# A helical minibinder against a ricin B lectin domain protein

Target, a ricin B lectin domain-containing protein from Rhodocollybia butyracea: MPGPESGVYIITSLCGQGGTVGVPNPTNPSRPPQSEPLVTVPHDFLQNKWHIFRSLQDGPYMITSVSSFYMLTGVQDDNSVIATNDRTESAEWEITGFDNQAPDLYVIHRSRGSQAWTVEAEQTPETQSPITVSTLQLDENLPPKPTQLFKFSRLD

Starting binder, 83 residues: MKKEKLLERMKEYNEENREEFEENGISEEDFLEFFLSELEDLGYETLMKYVDSDMTDEELREYAFAIIDVFLMKYLRLKERRR

The predicted pose of the binder on its target:
């Protein structure tokens, strides 16, 4: 099933209470760019907007943060998903629909791989749960688990 | 930041990164054509609605450079894929 059109989105995890994907507010008073972890955040959080675009009709996606910094997404050695200004840490993604009757639900995984965006558990709306990659379960007879499902909501 | 300002920043970006353009055989004209095409499809006006409104001019310059840098990387990856 085709992935989302290019645009600016809010991305909501279906795991737990449905937090959105964002980056934490900076805690360091100096403002240099640095890598930021992706975490779940409330729906009205400032840093939960994502610019999503692809290079070709069926090509890989790039996903970048929007609000405070324009940074690519990628994966650290510990499988954390991060926003980064380092091209060498960035990744290209596949964003894949799985159900014609749920057209805004997707899995996000590394291009030409099975490591997929995952939220293991969300304990409360105030808890920032990390986004990591783990192997996407590709059983044709089973839907993806809510821990690896995301709702994409296009902004105007 | 209006598209016109972003394109002014692109000229500054290209000058500051001239050595990389030369080392990678990047035609500034070809990259500009690519970038203008991407801006038409990008949803740039929507993107700018959600950028932090309290940025100083220098912070906006850095933001613009980050956009251009990402699209330069995209351009280079697309050229490499066609080899």
């Amino acid at each position: 099933m085709p992935g989302p059109e290019s645009g600016v989105y809010i991305i909501t995890s279906l795991c737990g209470q449905g937090g959105t994907v964002g980056v934490p507010n900076p805690t360091n008073p100096s403002r240099p760019p640095q890598s930021e972890p992706l975490v779940t955040v409330p729906h009205d959080f400032l840093q939960n907007k994502w610019h999503i675009f692809r290079s070709l009709q069926d090509g890989p996606y790039m996903i970048t943060s929007v609000s405070s910094f324009y940074m690519l997404t990628g994966v650290q050695d510990d499988n954390s998903v991060i926003a980064t200004n380092d091209r060498t840490e960035s990744a290209e993604w596949e964003i894949t629909g799985f159900d014609n009757q749920a057209p805004d639900l997707y899995v996000i995984h590394r291009s030409r791989g099975s490591q997929a965006w995952t939220v293991e558990a969300e304990q409360t709306p105030e808890t920032q749960s990390p986004i990591t990659v783990s192997t996407l379960q590709l059983d044709e007879n089973l839907p993806p688990k809510p821990t690896q499902l995301f709702k994409f909501s296009r902004l105007d | 930041m209006k598209k016109e300002k972003l394109l002014e920043r692109m000229k500054e970006y290209n000058e500051e990164n001239r050595e990389e353009f030369e080392e990678n055989g990047i035609s500034e004209e070809d990259f500009l054509e690519f970038f203008l095409s991407e801006l038409e499809d990008l949803g740039y006006e929507t993107l700018m609605k959600y950028v932090d409104s309290d940025m100083t001019d220098e912070e906006l310059r850095e933001y613009a450079f980050a956009i251009i840098d990402v699209f330069l990387m995209k351009y280079l990856r697309l050229k490499e894929r066609r080899r």

The site centered on strands bearing the target's His51, Phe53, Met62, Tyr70 and Leu72, bordered by loops and the charged Arg31, Arg87 and Glu92. The binder met it mainly through helices 3 and 4. Every structure and binding effect described here was predicted by computation, not measured.

Each mutant of the binder was compared with the baseline, the best design up to that point.

## 1. Positions 42 and 69

Leu42Phe with Asp69Leu ranked far lower than the starting baseline. Leu42, in helix 2, had rested against the target's His51, while Asp69, in helix 4, had formed a salt bridge with its Arg87. No reliable binding mode emerged, so crowding and loss of charge remained possible but untested explanations.

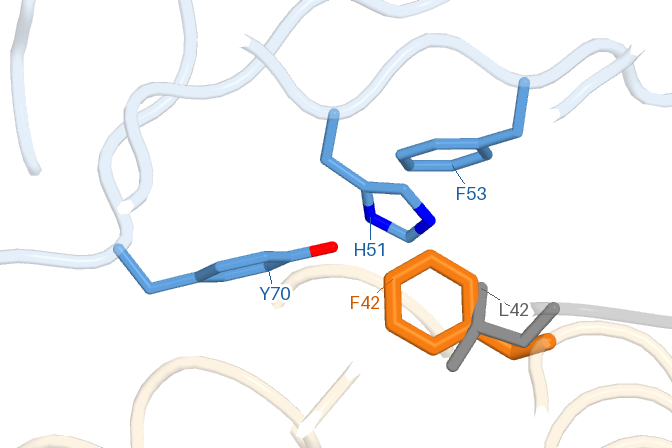
Leu42Phe near target His51, Phe53 and Tyr70, with the old side chain gray, the new one orange and target residues blue. Here and below, any dashes link polar atoms that lie close in one sampled model; only those that persist from model to model count as bonds in the text.

## 2. Positions 20 and 50

Glu20Gly and Tyr50Leu together underperformed badly in silico. Glu20, in helix 1, had paired with the target's Arg87, and Tyr50, in helix 3, had lain against its Lys49 and Leu155. Neither replacement kept a stable contact, suggesting that both lacked the necessary reach.

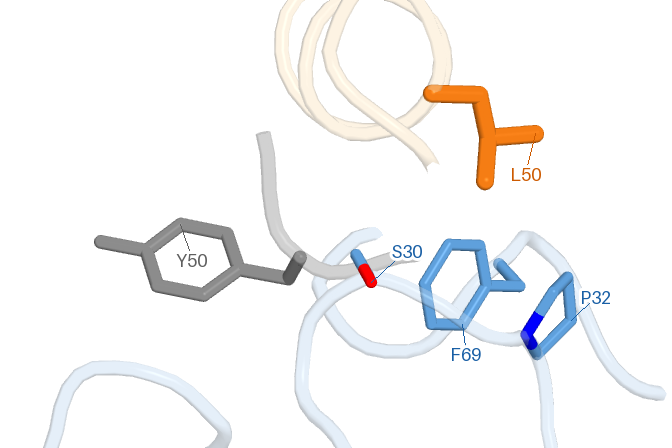
Tyr50Leu with target Ser30, Pro32 and Phe69.

## 3. Positions 50 and 81

The mutant carrying Tyr50Phe and Arg81Lys ranked much lower. The binder shifted, and its Phe50, lacking tyrosine's hydroxyl, sat against the target's Ser67 and Ser68 instead. Lys81, in helix 4, did not preserve arginine's salt bridge to target Glu92. Even these conservative substitutions were poorly tolerated together.

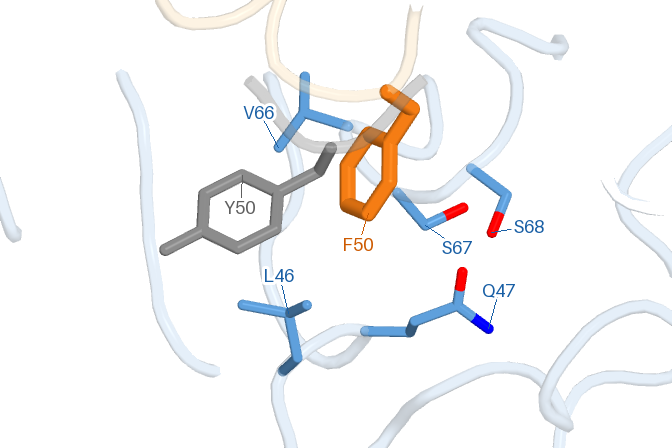
Tyr50Phe with target Val66, Ser67 and Ser68.

## 4. Positions 52 and 78

Asp52Pro with Leu78Met underperformed in silico. Asp52, in a loop, had shared a backbone hydrogen bond with the target's Ser67. Proline, which has no amide hydrogen, instead met target Phe69 as the binder moved. In helix 4, Met78 only grazed target Ser55, where leucine had packed.

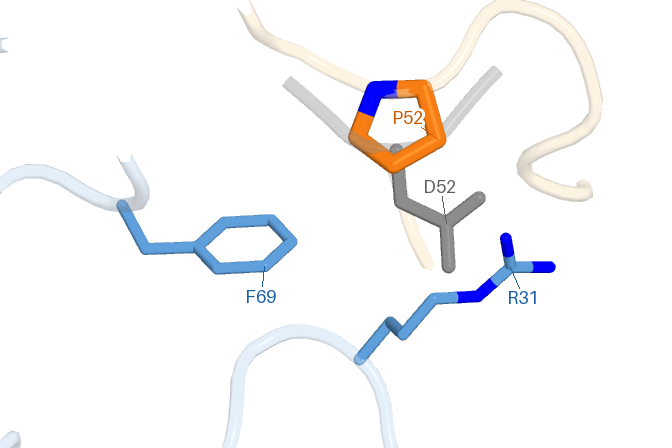
Asp52Pro with target Arg31 and Phe69.

## 5. Positions 42 and 74

Leu42Thr and Lys74Ala outperformed the baseline in silico, and both were carried forward. Thr42 kept the backbone hydrogen bond to the target's His51 and packed against its Ser6 and Phe53. Ala74, in helix 4, gave up most of lysine's contacts, while binder Glu38 gained a hydrogen bond to the backbone of target Leu56. Smaller side chains may have let the helices settle closer, though neither mutation was tested alone.

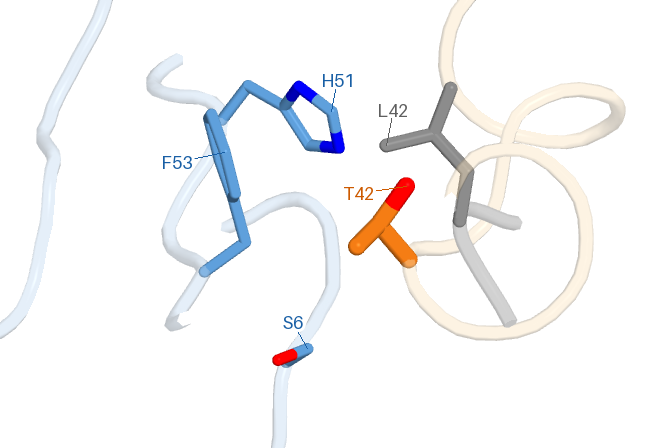
Leu42Thr with target Ser6, His51 and Phe53.

## 6. Positions 59 and 70

Glu59Asp combined with Val70Tyr ranked far below the new baseline and gave no dependable pose. In helix 4, Glu59 had hydrogen-bonded to the target's Ser30, and Val70 had nestled against its Tyr70 and Leu72. An aromatic ring may have been too large for that central position.

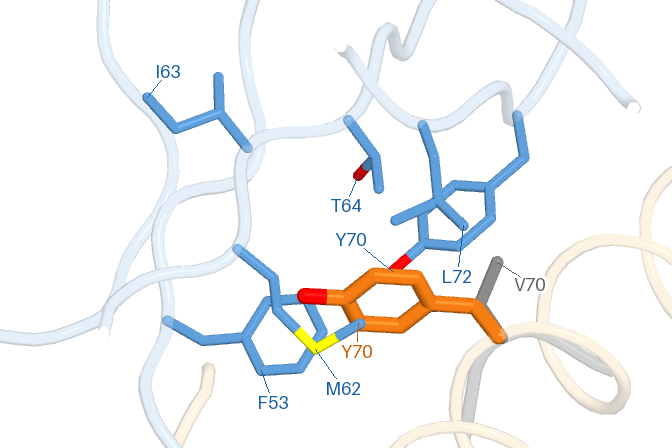
Val70Tyr with target Phe53, Met62, Tyr70 and Leu72.

## 7. Positions 47 and 51

With Leu47Phe and Val51Leu, the design underperformed severely in silico. Leu47, in helix 3, had fitted among the target's His51, Val66 and Tyr70, while the loop residue Val51 had brushed its Val66 and Ser67. The binder docked differently, with neither replacement engaged, perhaps because the added bulk did not fit.

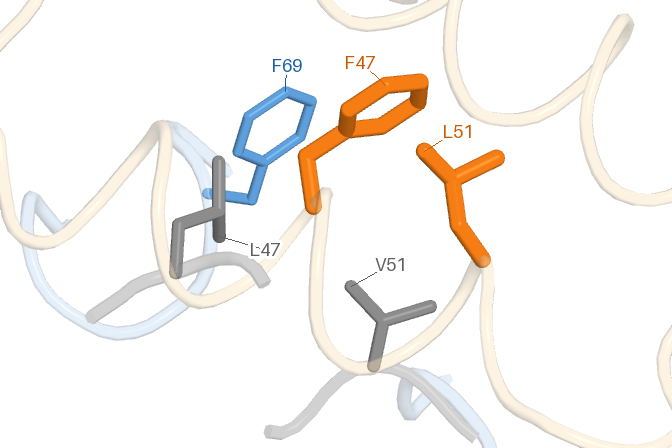
Leu47Phe and Val51Leu with target Phe69.

## 8. Positions 20 and 46

A much lower ranking followed Glu20Pro and Thr46Ile. Proline removed the salt bridge to the target's Arg87 and may have disturbed helix 1. Thr46, in helix 3, had touched target Val8, Leu155 and Asp156, but isoleucine met target Val66 in a displaced pose.

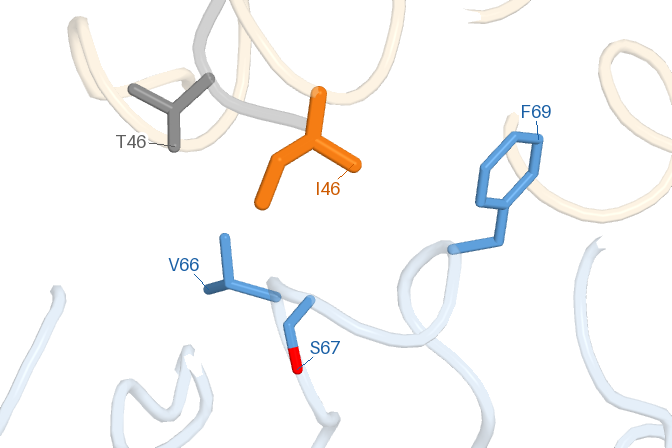
Thr46Ile with target Val66, Ser67 and Phe69.

## 9. Positions 59 and 77

Glu59Pro with Arg77Gln also ranked far lower. Pro59 lost the hydrogen bond to the target's Ser30. Further along helix 4, Arg77 had bonded to target Ser90 and formed a salt bridge with Glu92, whereas glutamine kept only a hydrogen bond to the latter. A positive charge probably suited this acidic partner better.

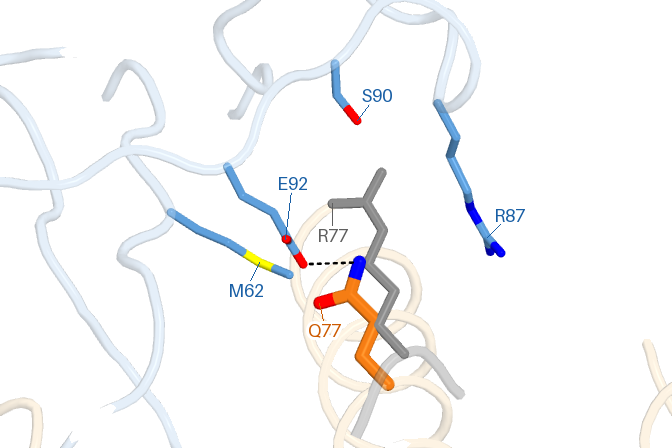
Arg77Gln with target Arg87, Ser90 and Glu92.

## 10. Positions 50 and 52

Tyr50Ala and Asp52Pro underperformed in silico. Alanine still touched the target's Lys49 but lost tyrosine's packing against Leu155 and hydrogen bond to the Asp156 backbone. Pro52 again forfeited the backbone bond to target Ser67. New contacts from binder Asp41 and Thr42 evidently did not compensate.

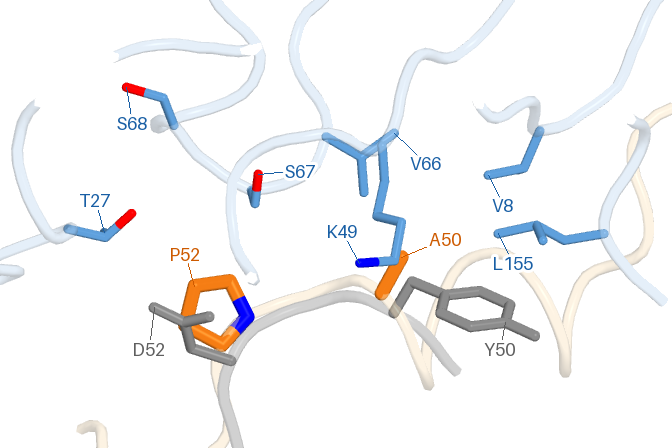
Tyr50Ala and Asp52Pro with target Lys49, Val66, Ser67 and Leu155.

## 11. Positions 59 and 70

The pairing of Glu59Gln and Val70Ala ranked lower. Gln59 merely skimmed the target's Ser30, and Ala70 retained target Tyr70 but no longer reached Leu72. Alongside the tyrosine mutant, this suggested that the hydrophobic center favored an intermediate size.

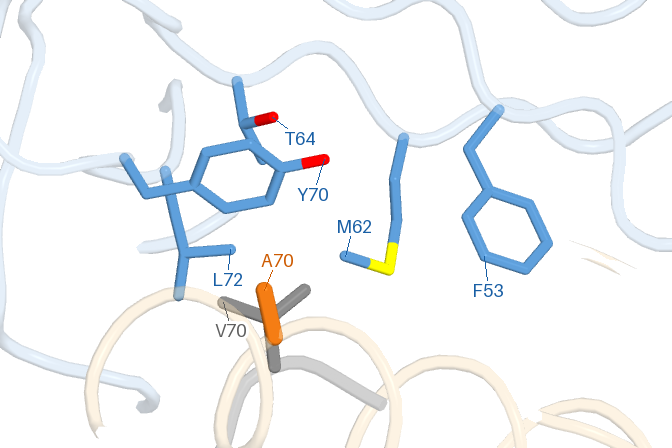
Val70Ala with target Phe53, Tyr70 and Leu72.

## 12. Positions 46 and 49

Thr46His with Lys49Gln underperformed by a wide margin in silico. His46 kept threonine's partners and added a hydrogen bond to the backbone of target Leu155. Also in helix 3, Gln49 lost lysine's contact with the acidic target Asp156. Lost charge complementarity may have mattered, but the contacts did not explain so large a drop.

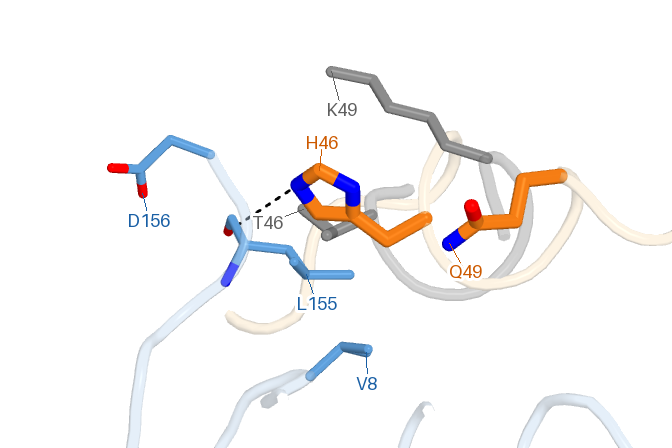
Thr46His and Lys49Gln with target Val8, Leu155 and Asp156.

## 13. Positions 55 and 72

Met55His and Leu72Ile ranked below the baseline. Loop residue 55 moved from the target's Ser68 to its Phe69, while residue 72 lost a glancing contact with target Arg87. Isoleucine's branching may have suited helix 4 less well, although the cause was unclear.

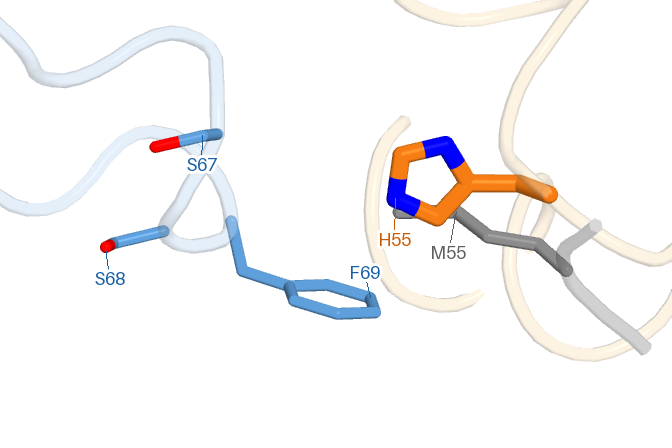
Met55His with target Ser67, Ser68 and Phe69.

## 14. Positions 20 and 66

The Glu20Ala, Ala66Leu mutant underperformed in silico. The salt bridge to the target's Arg87 disappeared, as with every replacement of Glu20. In helix 4, Ala66 had sat against target Tyr70, but leucine met Phe69 instead, suggesting little room beside the tyrosine ring.

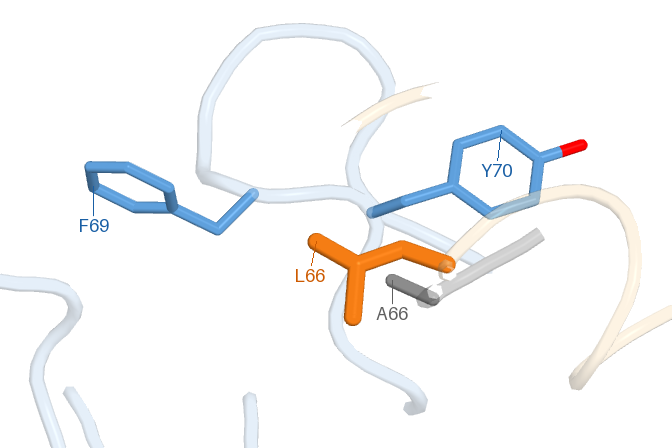
Ala66Leu with target Phe69 and Tyr70.

## 15. Positions 49 and 71

Lys49Asn with Phe71Arg ranked far lower, and no credible complex was predicted. Lys49 had contacted the target's Asp156, and Phe71, in helix 4, had packed against its Phe53. Placing a charge in that aromatic patch was plausibly costly.

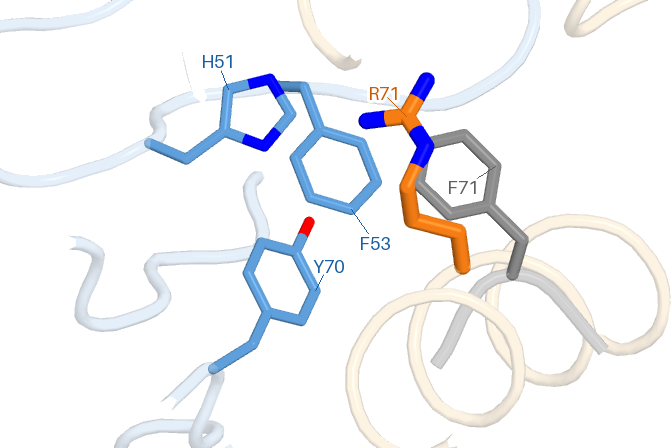
Phe71Arg with target His51, Phe53 and Tyr70.

## 16. Positions 66 and 74

Ala66Phe and Ala74Thr underperformed heavily in silico, leaving the pose uncertain. The alanines had faced the target's Tyr70 and its Ser55 and Met62, respectively. Crowding seemed likelier at position 66, since position 74 had once accommodated lysine.

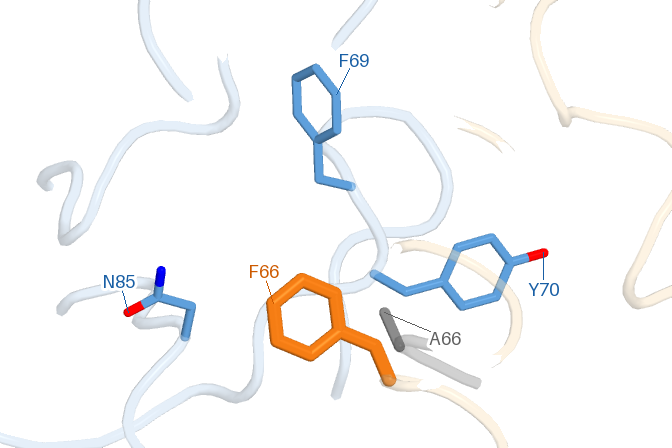
Ala66Phe with target Phe69, Tyr70 and Asn85.

## 17. Positions 38 and 59

Glu38Gln with Glu59Met ranked about level with the baseline, which was retained. Gln38, in helix 2, stayed against the target's Ser55 but lost the bond to its Leu56 backbone. Met59 touched target Ser30 without hydrogen bonding. Neither peripheral bond appeared essential.

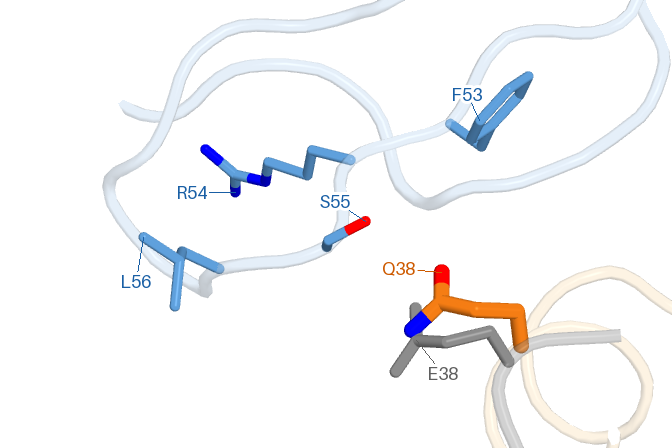
Glu38Gln with target Phe53, Ser55 and Leu56.

## 18. Positions 53 and 55

Ser53Pro and Met55Tyr outperformed the baseline in silico and were both adopted. Where methionine had touched the target's Ser68, Tyr55 packed against Phe69 and hydrogen-bonded to its backbone. Histidine had made that packing contact without the bond, so tyrosine's longer reach and hydroxyl may have helped. Pro53, like serine, made no lasting target contact but could have stiffened the loop.

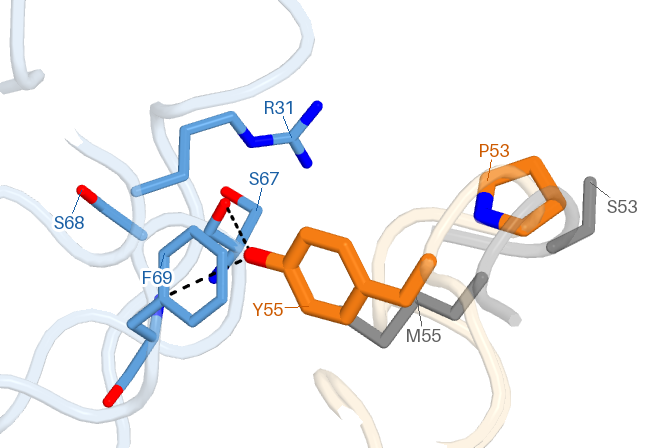
Met55Tyr and Ser53Pro with target Arg31, Ser68 and Phe69.

## 19. Positions 52 and 69

Asp52Pro with Asp69Ser ranked lower than the updated baseline. Pro52 touched the target's Ser67, where aspartate no longer had a stable contact. The short, neutral Ser69 scarcely reached target Arg87, and losing that salt bridge offered a likely explanation.

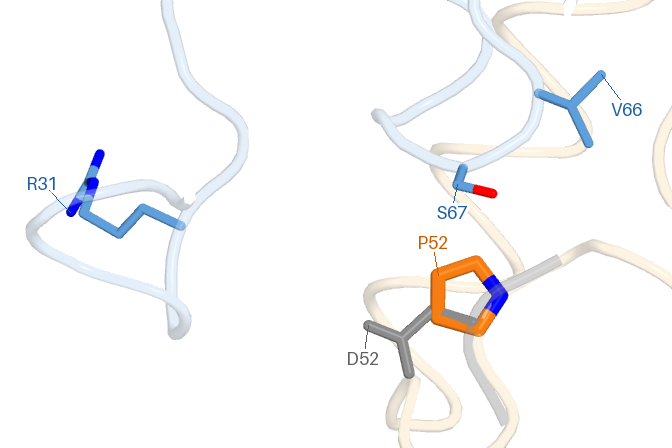
Asp52Pro with target Arg31, Val66 and Ser67.

## What the target favored

The best design was mutant 18, which carried Leu42Thr, Ser53Pro, Met55Tyr and Lys74Ala. It ranked higher than the start and had a confidently predicted interface.

Final binder: MKKEKLLERMKEYNEENREEFEENGISEEDFLEFFLSELEDTGYETLMKYVDPDYTDEELREYAFAIIDVFLMAYLRLKERRR

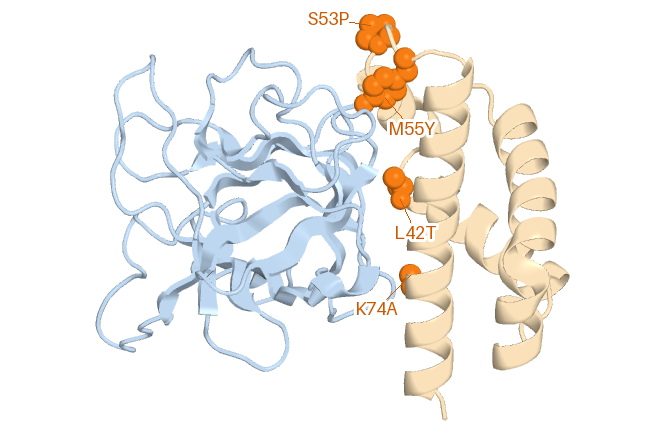
The final complex, with the target pale blue, the binder pale orange and side chains differing from the start as orange spheres.

The predictions favored a closely fitted hydrophobic center. The binder's Leu47, Ala66, Val70 and Phe71, with the unvaried Tyr63, Ile67 and Met73, covered the surface around the target's Phe53, Met62, Val66, Tyr70 and Leu72. Compact Thr42 and Ala74 flanked that center, and Thr46 and Tyr50 lay against target Leu155.

At the rim, the models favored acidic binder residues at 20 and 69 for target Arg87, arginine at 77 for target Glu92, and tyrosine at 55 for target Phe69. Binder positions 38 and 59 tolerated glutamine and methionine.

They disfavored aromatic bulk at binder positions 42, 47, 66 and 70, charge at 71, proline at 52, and replacement of Lys49 or Tyr50. Because mutations always came in pairs, each single-position preference remained an inference.